Edits to a Minibinder Against an MDMPI C-Terminal Domain-Containing Protein

The target is the MDMPI C-terminal domain-containing protein from Streptomyces.

Target sequence: MHRYDAEAARGGTPSPIAPDFAVDGIDELLRGFHARSRSRLRSEEPRVLRVRAVDAGPDAVWTVRLSAEPPVTVRTAEGPAEAELSGPADRLYLALWNRTEVPRVTGDASLAALWRERAGI

Starting binder sequence: HDDDDDDDDDDDAAVIAEARRGLAYLRRIAKRLLAATDAGKKQDIMREFRRVRRKIYLALAAGDDDDDEVQGLLDYLAKFRQEVFERLRHSQ

The two are predicted to dock like this:
């Protein structure tokens, strides 16, 4: 019995979006867009938020330092972080745009709420 | 010592005009990307989109932080990438 008849009828499945397209979007949003003086991401006390795309390799990690100044983000997994937003790169990118829920939040959930409140465009 | 940065208003106008022409081109690339069905061709067009968009972004990001039109175009570029990405996900 041919169990792939439905697959054959569709002529193959389109490839998913390459993770690097989403990673580019995350990197630019964190290290470019929100590094501007116009970004509303501020914290009176210093806070550290980590962002991790779990399917895009070990370099797909960002550490966001929030303060009273414009955020500074570096690509590193080193050091402490008070919260982490993580998930597959494609879902994480949309979540950072507040289009969907964050796939996984660990640590201090108030930092995820801060992002949702202040990172809108 | 002279300040090489005088005449910033003229420089911003040229950057904005070039960025708007680049954006028109980028929108045409996005149409080709969303219409492509061959996986290899789609990947090639996606690389073209990323390269062209990055060039426009870097030119604008070097512009005056106080120029509302420069900052508005940076906002647009960020939103446009997200919109194209979301449409690509829906077309799989």
């Amino acid at each position: 019995m041919h169990r792939y008849d439905a697959e054959a009828a569709r002529g193959g499945t389109p490839s998913p979006i390459a993770p690097d397209f989403a990673v580019d979007g995350i990197d630019e949003l964190l290290r470019g867009f929100h590094a501007r003086s116009r970004s509303r991401l501020r914290s009176e006390e210093p806070r550290v938020l980590r962002v991790r795309a779990v399917d895009a390799g070990p370099d797909a990690v960002w550490t966001v330092r929030l303060s009273a100044e414009p955020p500074v983000t570096v690509r590193t997994a080193e050091g402490p972080a008070e919260a982490e937003l993580s998930g597959p790169a494609d879902r994480l990118y949309l979540a950072l745009w507040n289009r969907t829920e964050v796939p996984r939040v660990t640590g201090d959930a108030s930092l995820a709420a801060l992002w949702r409140e202040r990172a809108g465009i | 010592h002279d300040d090489d940065d005088d005449d910033d208003d003229d420089d911003d106008a040229a950057v904005i005009a070039e960025a708007r022409r680049g954006l028109a081109y980028l929108r045409r690339i996005a149409k080709r990307l969303l219409a492509a069905t061959d996986a290899g061709k789609k990947q090639d067009i996606m690389r073209e989109f990323r390269r062209v968009r990055r060039k426009i972004y870097l030119a604008l990001a070097a512009g005056d932080d106080d120029d509302d039109e420069v900052q508005g175009l940076l906002d647009y570029l960020a939103k446009f990438r997200q919109e194209v990405f979301e449409r690509l996900r829906h077309s799989q």

Every structure and every binding outcome below is inferred by computation, and none was measured.

1. The first edit to the starting design is L74D. L74 sits on the binder's helix 3, where it only grazes the target's F33 and R36. The edit swaps a greasy side chain for a short, negatively charged one. If the binder takes on L74D, its engagement with the target will likely be badly impaired, so the starting design remains the running best. In the model, D74 lies against R36 and forms salt bridges with both R36 and R38. Elsewhere, the binder's D68 gives up its own salt bridge with R38. The new charge pairs evidently don't pay for the change, perhaps because an acid is a poor neighbor for the aromatic F33.

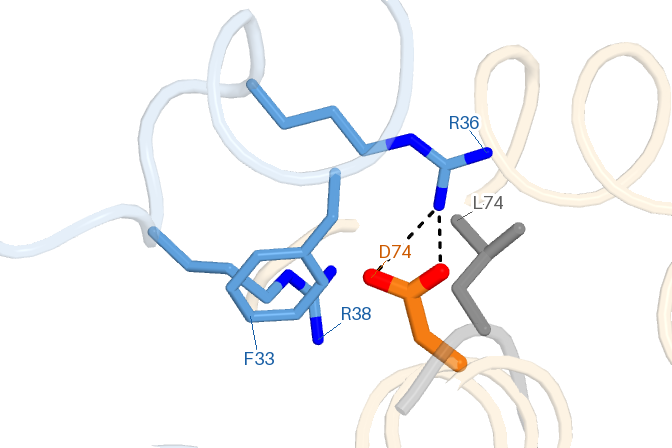
Close-up of L74D, with the old side chain in gray, the new one in orange and the target's F33, R36 and R38 in blue. The close-ups each come from a single predicted structure, whose polar contacts are dashed; a bond that most other predictions lack is treated as absent in the text.

2. The next edit is F85Y, also on helix 3. In the running best, F85 is surrounded by the target's I17, F21, A22, D90, Y93 and L94, a mostly greasy set of neighbors. Tyrosine keeps the ring and adds a hydroxyl group. The F85Y variant's engagement with the target likely fades, and by a wide margin, so the edit is dropped. Y85 keeps every one of those neighbors except A22. Nearby, the binder's R50 loses its salt bridge with D20. A plausible reason is that the added hydroxyl is a polar group placed among greasy side chains.

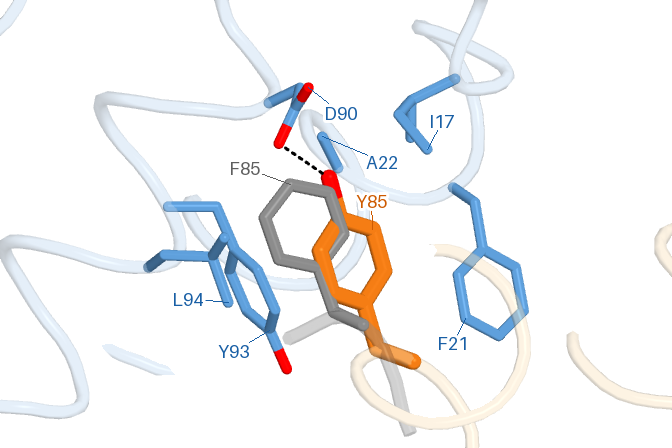
Close-up of F85Y with the target's I17, F21, A22, D90, Y93 and L94.

3. D75F replaces an acid on helix 3 with a large aromatic. In the running best, D75 rests against the target's F33 and forms a salt bridge with R36. The binder bearing D75F engages the target far less tightly than the running best does, according to the prediction, and the starting design stands. F75 still touches F33 and gains I121 as a neighbor, but it can't pair with R36. The binder's Q71 also loses its hydrogen bond to R36, although D65 picks up a salt bridge there. The likely cost is the lost acid, since greasy contact increases and still doesn't rescue the design.

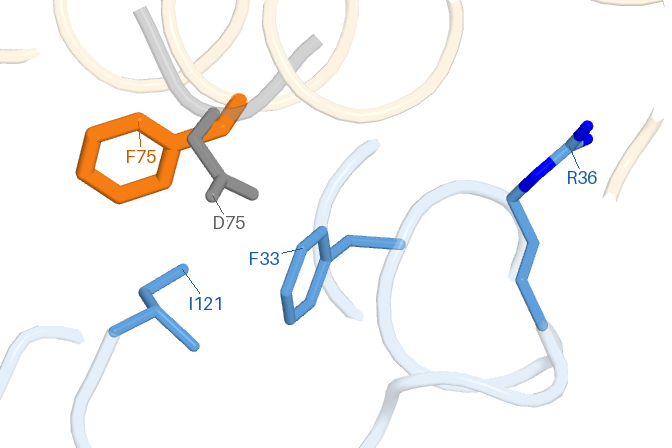
Close-up of D75F with the target's F33, R36 and I121.

4. D67G falls in the loop just before helix 3. D67 has only a marginal contact with the target's R38, and glycine removes the side chain altogether. Here's what D67G does to this binder: it lowers the predicted affinity, though less drastically than the edits before it, and it isn't kept. G67 has no lasting contact with the target. The neighboring D68 loses its salt bridge with R38, while D75 gains one with the same arginine. One possible reason is that the loop now offers less negative charge to a positively charged stretch of the target.

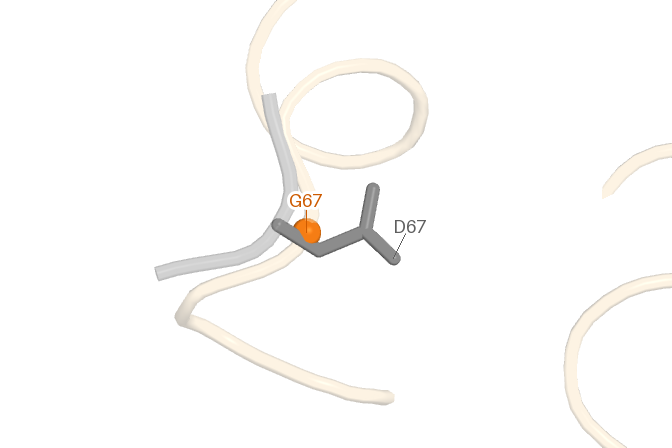
Close-up of D67G, where no target residue is close enough to be drawn.

5. Y57F is an edit on helix 2. Y57 lies against the target's E28, and phenylalanine is the same ring without the hydroxyl. The predicted grip of the Y57F variant on the target tightens, so F57 is carried forward in a new running best. F57 now sits against G32 and F33 instead of E28. Around it, the binder's L33 reaches F21, K42 reaches I17 and Q43 hydrogen-bonds to D20, while R50 loses its salt bridge with D20. The gain probably reflects a better match between a purely greasy ring and the aromatic F33.

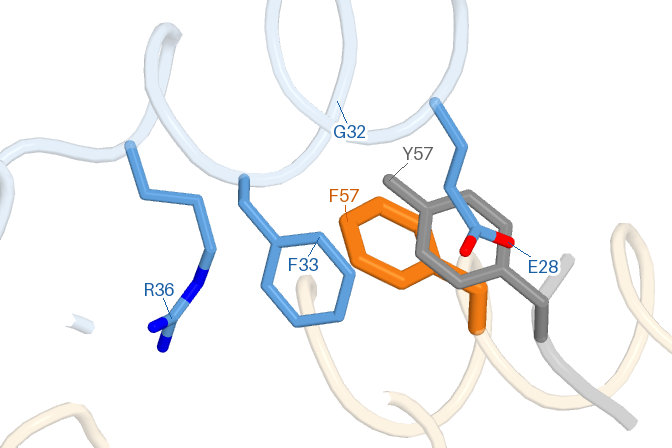
Close-up of Y57F with the target's E28, G32, F33 and R36.

6. K79Q changes a helix 3 lysine to an uncharged glutamine. In the running best, K79 has no lasting contact with the target. Predicted affinity after K79Q stands level with that of the running best, which is left unchanged. Q79 makes no lasting contact either, and no other contact changes. The simplest reading is that a side chain that isn't engaged has little to lose.

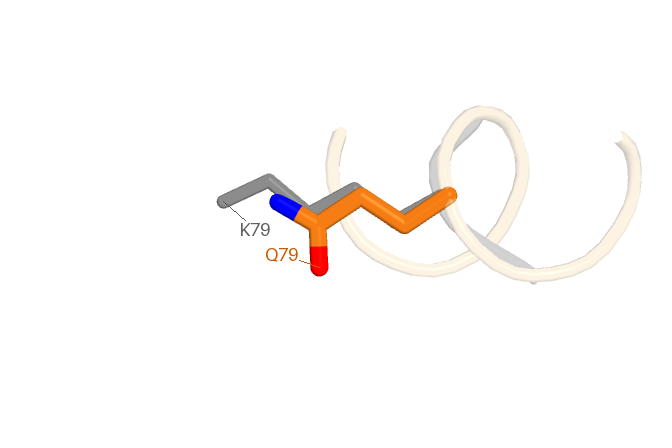
Close-up of K79Q, where no target residue is close enough to be drawn.

7. Q82S shortens a polar side chain on helix 3. Q82 lies against the target's Y93 and W97 and hydrogen-bonds to R99. If the binder takes on Q82S, its engagement with the target will likely be impaired, so Q82 stays. S82 keeps only a hydrogen bond, now to Y93. The binder's R81 gains a salt bridge with D24, which doesn't make up the difference. Serine is probably too small here to cover what glutamine covered.

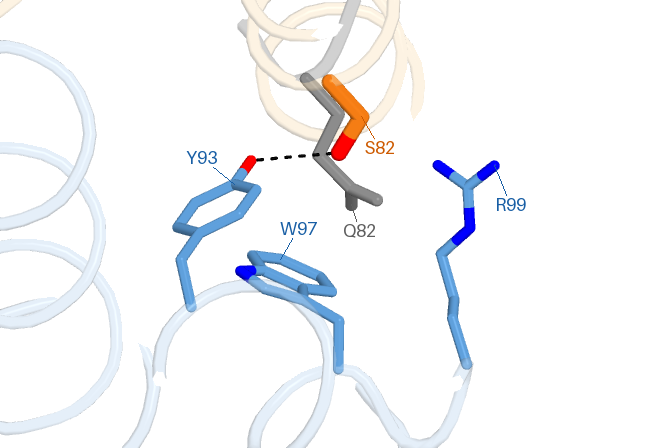
Close-up of Q82S with the target's Y93, W97 and R99.

8. L74I returns to position 74, where leucine now rests against the target's F33. Isoleucine is equally greasy but has a different shape. The L74I variant's engagement with the target likely fades sharply, and leucine is retained. Yet I74 touches both F33 and R36, and D68 and D75 gain salt bridges with R38 and R36. Among the losses are L33's contact with F21 and Q43's hydrogen bond to D20. The contacts at position 74 don't explain so large a drop.

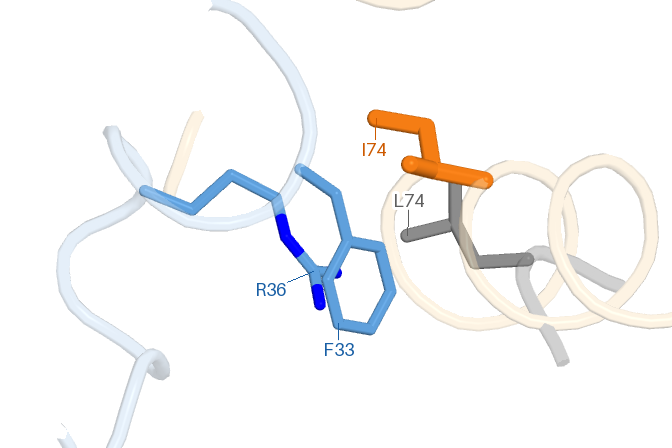
Close-up of L74I with the target's F33 and R36.

9. L74D is tried again, this time on the running best that carries F57. The leucine being replaced sits against the target's F33. The binder bearing L74D is predicted to engage the target much less tightly than the running best does, and the edit is again set aside. D74 leaves F33 for R36, with which it forms a salt bridge. The binder's D65 loses its backbone hydrogen bond to R38, and L33 loses F21. As before, charge pairing with R36 seems a poor trade for a greasy contact with F33.

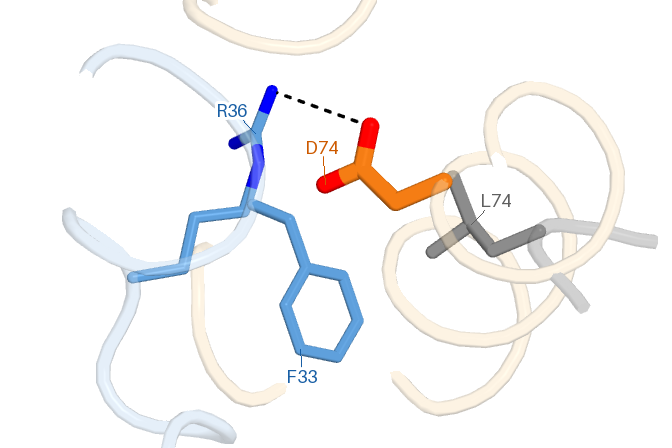
Close-up of L74D on the later running best, with the target's F33 and R36.

10. L88Y puts a bulky ring with a hydroxyl near the end of helix 3. L88 lies against the target's I17 and F21. Here's what L88Y does to this binder: it lowers predicted affinity by a large margin, so L88 is kept. Y88 still meets I17 but no longer F21. On helix 2, Q43 and M46 both lose their contacts with D20. Tyrosine is larger and more polar than leucine, and it likely fits this greasy spot less well.

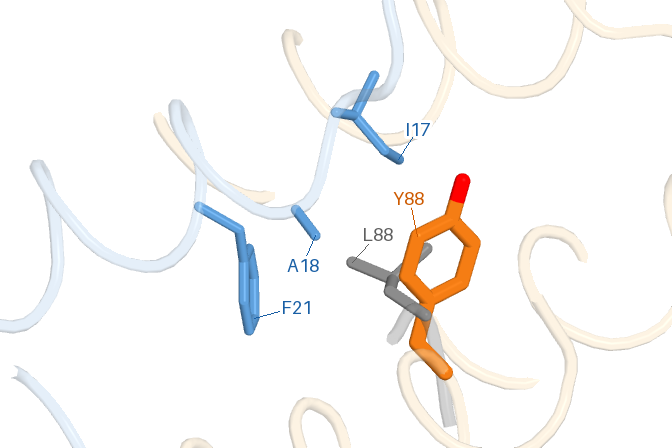
Close-up of L88Y with the target's I17, A18 and F21.

11. The next variant combines K42P + R50E + R81K + Q82R. The first two edits are on helix 2, the others on helix 3. K42 touches the target's I17. R50 forms a salt bridge with D24, and R81 forms one with E28 while lying against F21, D24, G25 and Y93. Q82 contacts Y93 and W97 and hydrogen-bonds to R99. The predicted grip of this variant on the target loosens greatly, and none of the four edits is kept. P42 has no lasting contact, E50 sits near the like-charged D24, K81 loses the salt bridge with E28, and R82 keeps W97 but not Y93. The binder also shifts on the target. Placing an acid beside D24 is a likely contributor, but the edits came together, so their shares can't be separated.

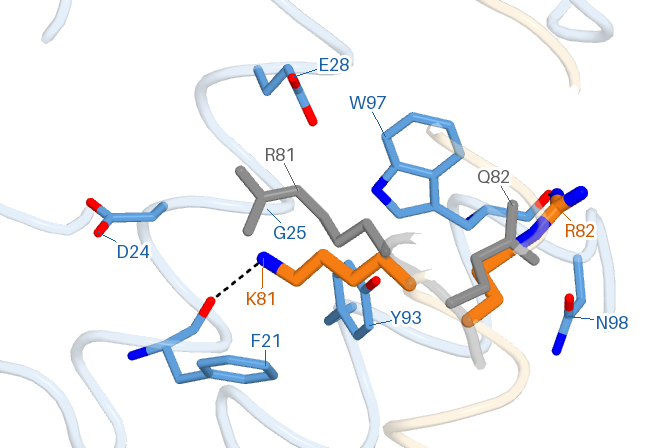
Close-up of R81K and Q82R with the target's F21, D24, G25, E28, Y93, W97 and N98.

12. F57I tests a branched aliphatic side chain at position 57, where phenylalanine lies against the target's G32 and F33. Predicted affinity after F57I stands about level with that of the running best, and F57 remains in place. I57 loses both neighbors and only skims E28. Other parts of the binder rearrange: R50 now meets F21 and D75 meets F33, while L33 loses F21 and Q43 loses D20. These gains may offset the losses.

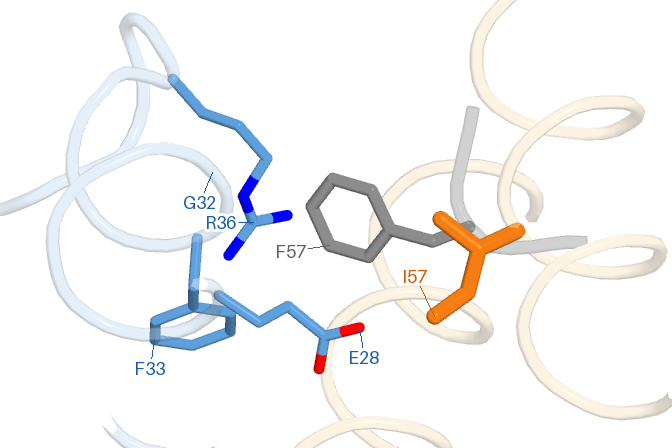
Close-up of F57I with the target's E28, G32, F33 and R36.

13. L33I is the first edit on helix 1. L33 touches the target's F21, and isoleucine has the same number of atoms arranged differently. If the binder takes on L33I, its engagement with the target will likely be impaired, so leucine stays. I33 has no lasting contact with the target, and Q43 and M46 both lose D20. The lost greasy contact with F21 is a reasonable explanation.

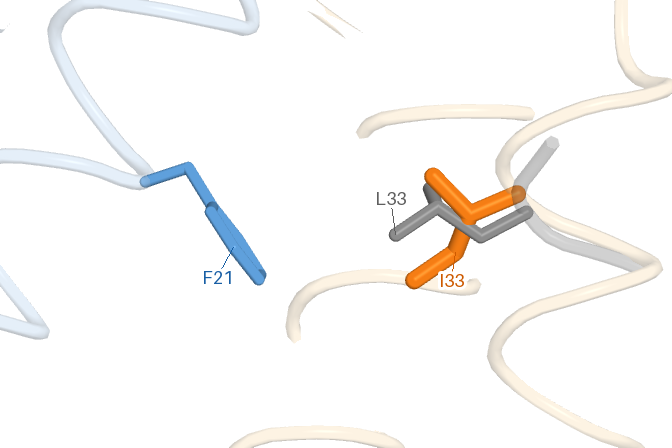
Close-up of L33I with the target's F21.

14. D65F replaces an acid in the loop before helix 3 with a large aromatic. D65 forms a salt bridge with the target's R36 and a hydrogen bond to S37, and its backbone hydrogen-bonds to R38. The D65F variant's engagement with the target likely fades by a wide margin, and D65 is retained. F65 makes none of these contacts, and the whole binder shifts. The adjacent D64 picks up a hydrogen bond to S37, but no salt bridge with R36 replaces the old one. Losing an acid opposite an arginine is the likeliest cause.

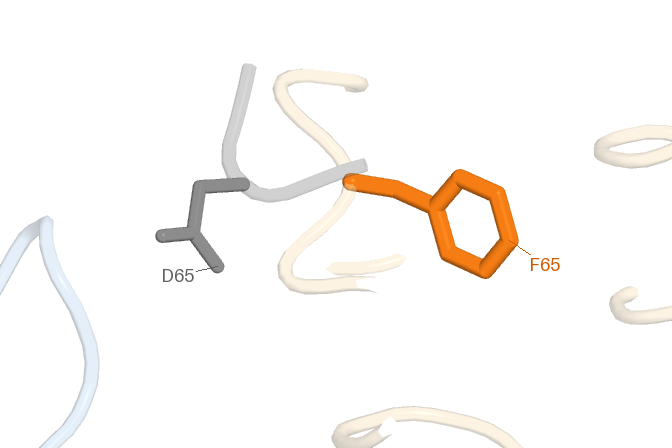
Close-up of D65F, with the old binder laid onto the new pose and no target residue close enough to be drawn.

15. F57L places another aliphatic side chain at position 57, again giving up the ring that meets the target's G32 and F33. The binder bearing F57L is predicted to engage the target less tightly than the running best does, and the edit isn't adopted. L57 merely brushes E28, and the binder shifts. R50 gains a salt bridge with D20, but L33, K42 and Q43 lose their contacts with F21, I17 and D20. I57 lost the same ring contacts without a predicted penalty, so the contacts at this position don't explain why leucine does worse.

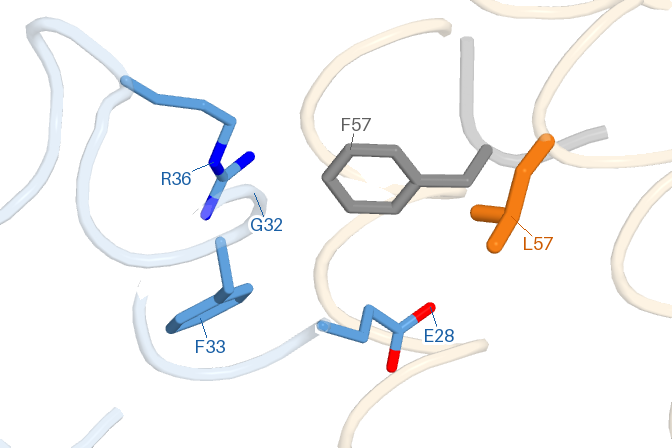
Close-up of F57L with the target's E28, G32, F33 and R36.

16. Q43R gives helix 2 a longer, positively charged side chain. Q43 hydrogen-bonds to the target's D20. Here's what Q43R does to this binder: it raises the predicted affinity, and R43 joins F57 in the new running best. R43 forms a salt bridge with D20 and also lies against I17, with no other contact changes. A positive charge opposite an acid is the likely source of the gain.

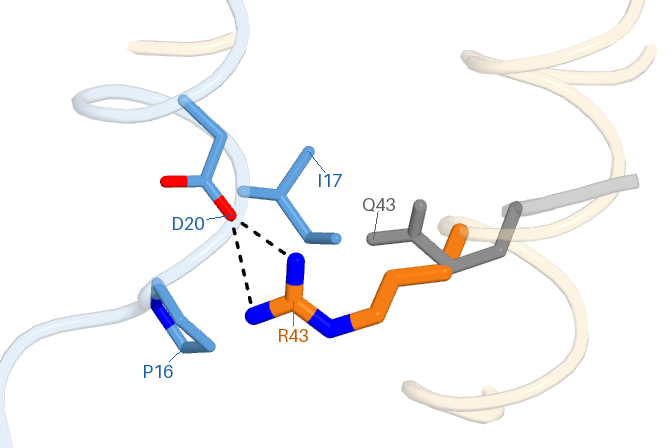
Close-up of Q43R with the target's P16, I17 and D20.

17. A second combination brings A39V + R53K + F57W on helix 2 and Q82V on helix 3. A39 has a marginal contact with the target's R10. R53 pairs with E28, F57 meets G32 and F33, and Q82 meets Y93 and W97 and hydrogen-bonds to R99. The predicted grip of this variant on the target neither tightens nor loosens, so the running best stands. K53 keeps the salt bridge, W57 keeps both of its neighbors, and V82 keeps Y93 and W97 but not the hydrogen bond. V39 touches nothing lasting. The binder shifts, and R43 loses its salt bridge with D20 while D68 gains one with R38. Broadly similar side chains may explain the level result, though any single effect could be hidden by the others.

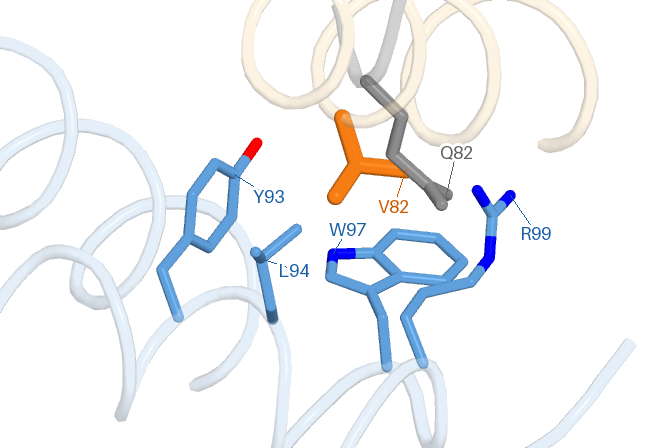
Close-up of Q82V with the target's Y93, L94, W97 and R99.

18. Q92D changes the binder's last residue, which has no lasting contact with the target. Predicted affinity after Q92D stands about level with that of the running best, and Q92 is kept. D92 comes just within reach of I17. A residue at the loose end of the chain, outside the main contacts, probably has little influence.

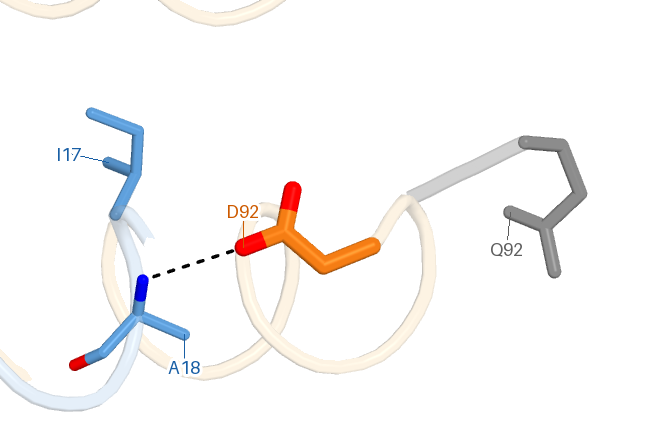
Close-up of Q92D, with the old binder laid onto the new pose and the target's I17 and A18 drawn.

19. This variant joins M46Q + R53M on helix 2 with Q82S + R89Y on helix 3. M46 touches the target's I17, D20 and F21. R53 pairs with E28, Q82 meets Y93 and W97 and hydrogen-bonds to R99, and R89 has only slight contact with D90 and L94. If the binder takes on all four edits, its engagement with the target will likely be enhanced, and all four are carried forward. Q46 hydrogen-bonds to the backbone of P16 and A18 and still touches F21. M53 swaps its charge pair for contact with E28 and F33. S82 holds Y93, W97 and R99, and Y89 lies against I17, D90, R91 and L94. The binder shifts, and R43 loses its salt bridge with D20. The wider contact made by Y89 may help, but no edit can be credited alone. Q82S by itself was predicted to be harmful in an earlier background.

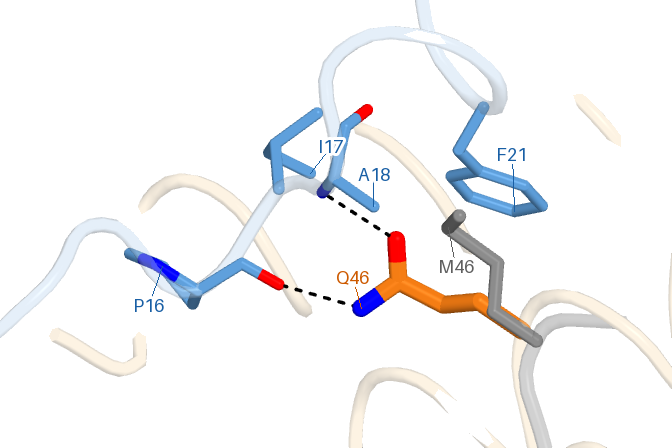
Close-up of M46Q, with the old binder laid onto the new pose and the target's P16, I17, A18 and F21 drawn.

The overall best is this last variant, which carries Q43R + M46Q + R53M + Y57F + Q82S + R89Y relative to the starting design. Its predicted affinity is far above that of the start.

Final binder sequence: HDDDDDDDDDDDAAVIAEARRGLAYLRRIAKRLLAATDAGKKRDIQREFRRVMRKIFLALAAGDDDDDEVQGLLDYLAKFRSEVFERLYHSQ

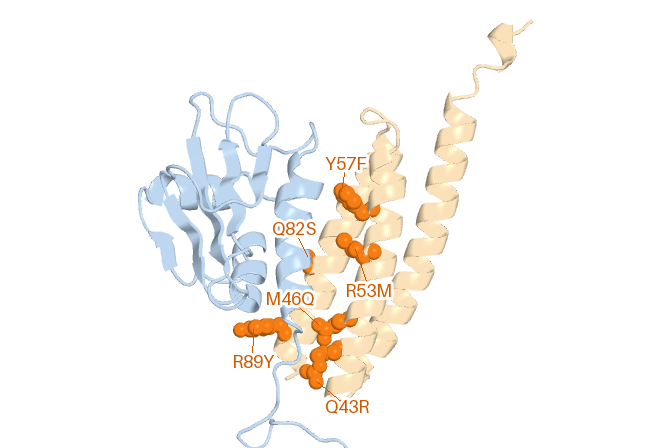
The whole final complex, with the target in pale blue, the binder in pale orange and the side chains that differ from the start shown as orange spheres.

What this target wants, as far as the predictions show, is a greasy center framed by well-placed charges. The center is carried by helix 3, where F85 and L88 meet the target's I17 and F21, and F85 also reaches Y93 and L94. Both positions favor purely greasy side chains, and the tyrosine tried at each was costly. Position 74, near F33 and R36, favors leucine: aspartate did badly in two backgrounds and isoleucine in one, the latter for no clear reason. On helix 1, L33 was preferred to isoleucine.

Position 57 faces F33 and favors phenylalanine over tyrosine. Isoleucine held level there and leucine did worse, so a greasy side chain alone doesn't settle the matter. Tryptophan was tried only in a combination that came out level.

Around R36 and R38, the target favors acids. D65 and D75 shouldn't be traded for phenylalanine, and D67 is better kept than cut back to glycine. Acids aren't welcome everywhere nearby, as L74D shows. On the opposite side, the target's D20 and D24 favor positive charge. Q43R supports this directly, although its salt bridge with D20 is absent from the final model. Reversing the charge at R50 looks unwise, but that edit was tested only alongside three others.

The remaining lessons are less certain. Glutamine at 46, methionine at 53 and tyrosine at 89 arrived together, so they are best treated as a set. Position 82 depends on its surroundings: serine did worse alone but belongs to the best design. Positions 79 and 92 tolerated the single changes tried, which makes them reasonable places to vary when some other property of the binder needs adjusting.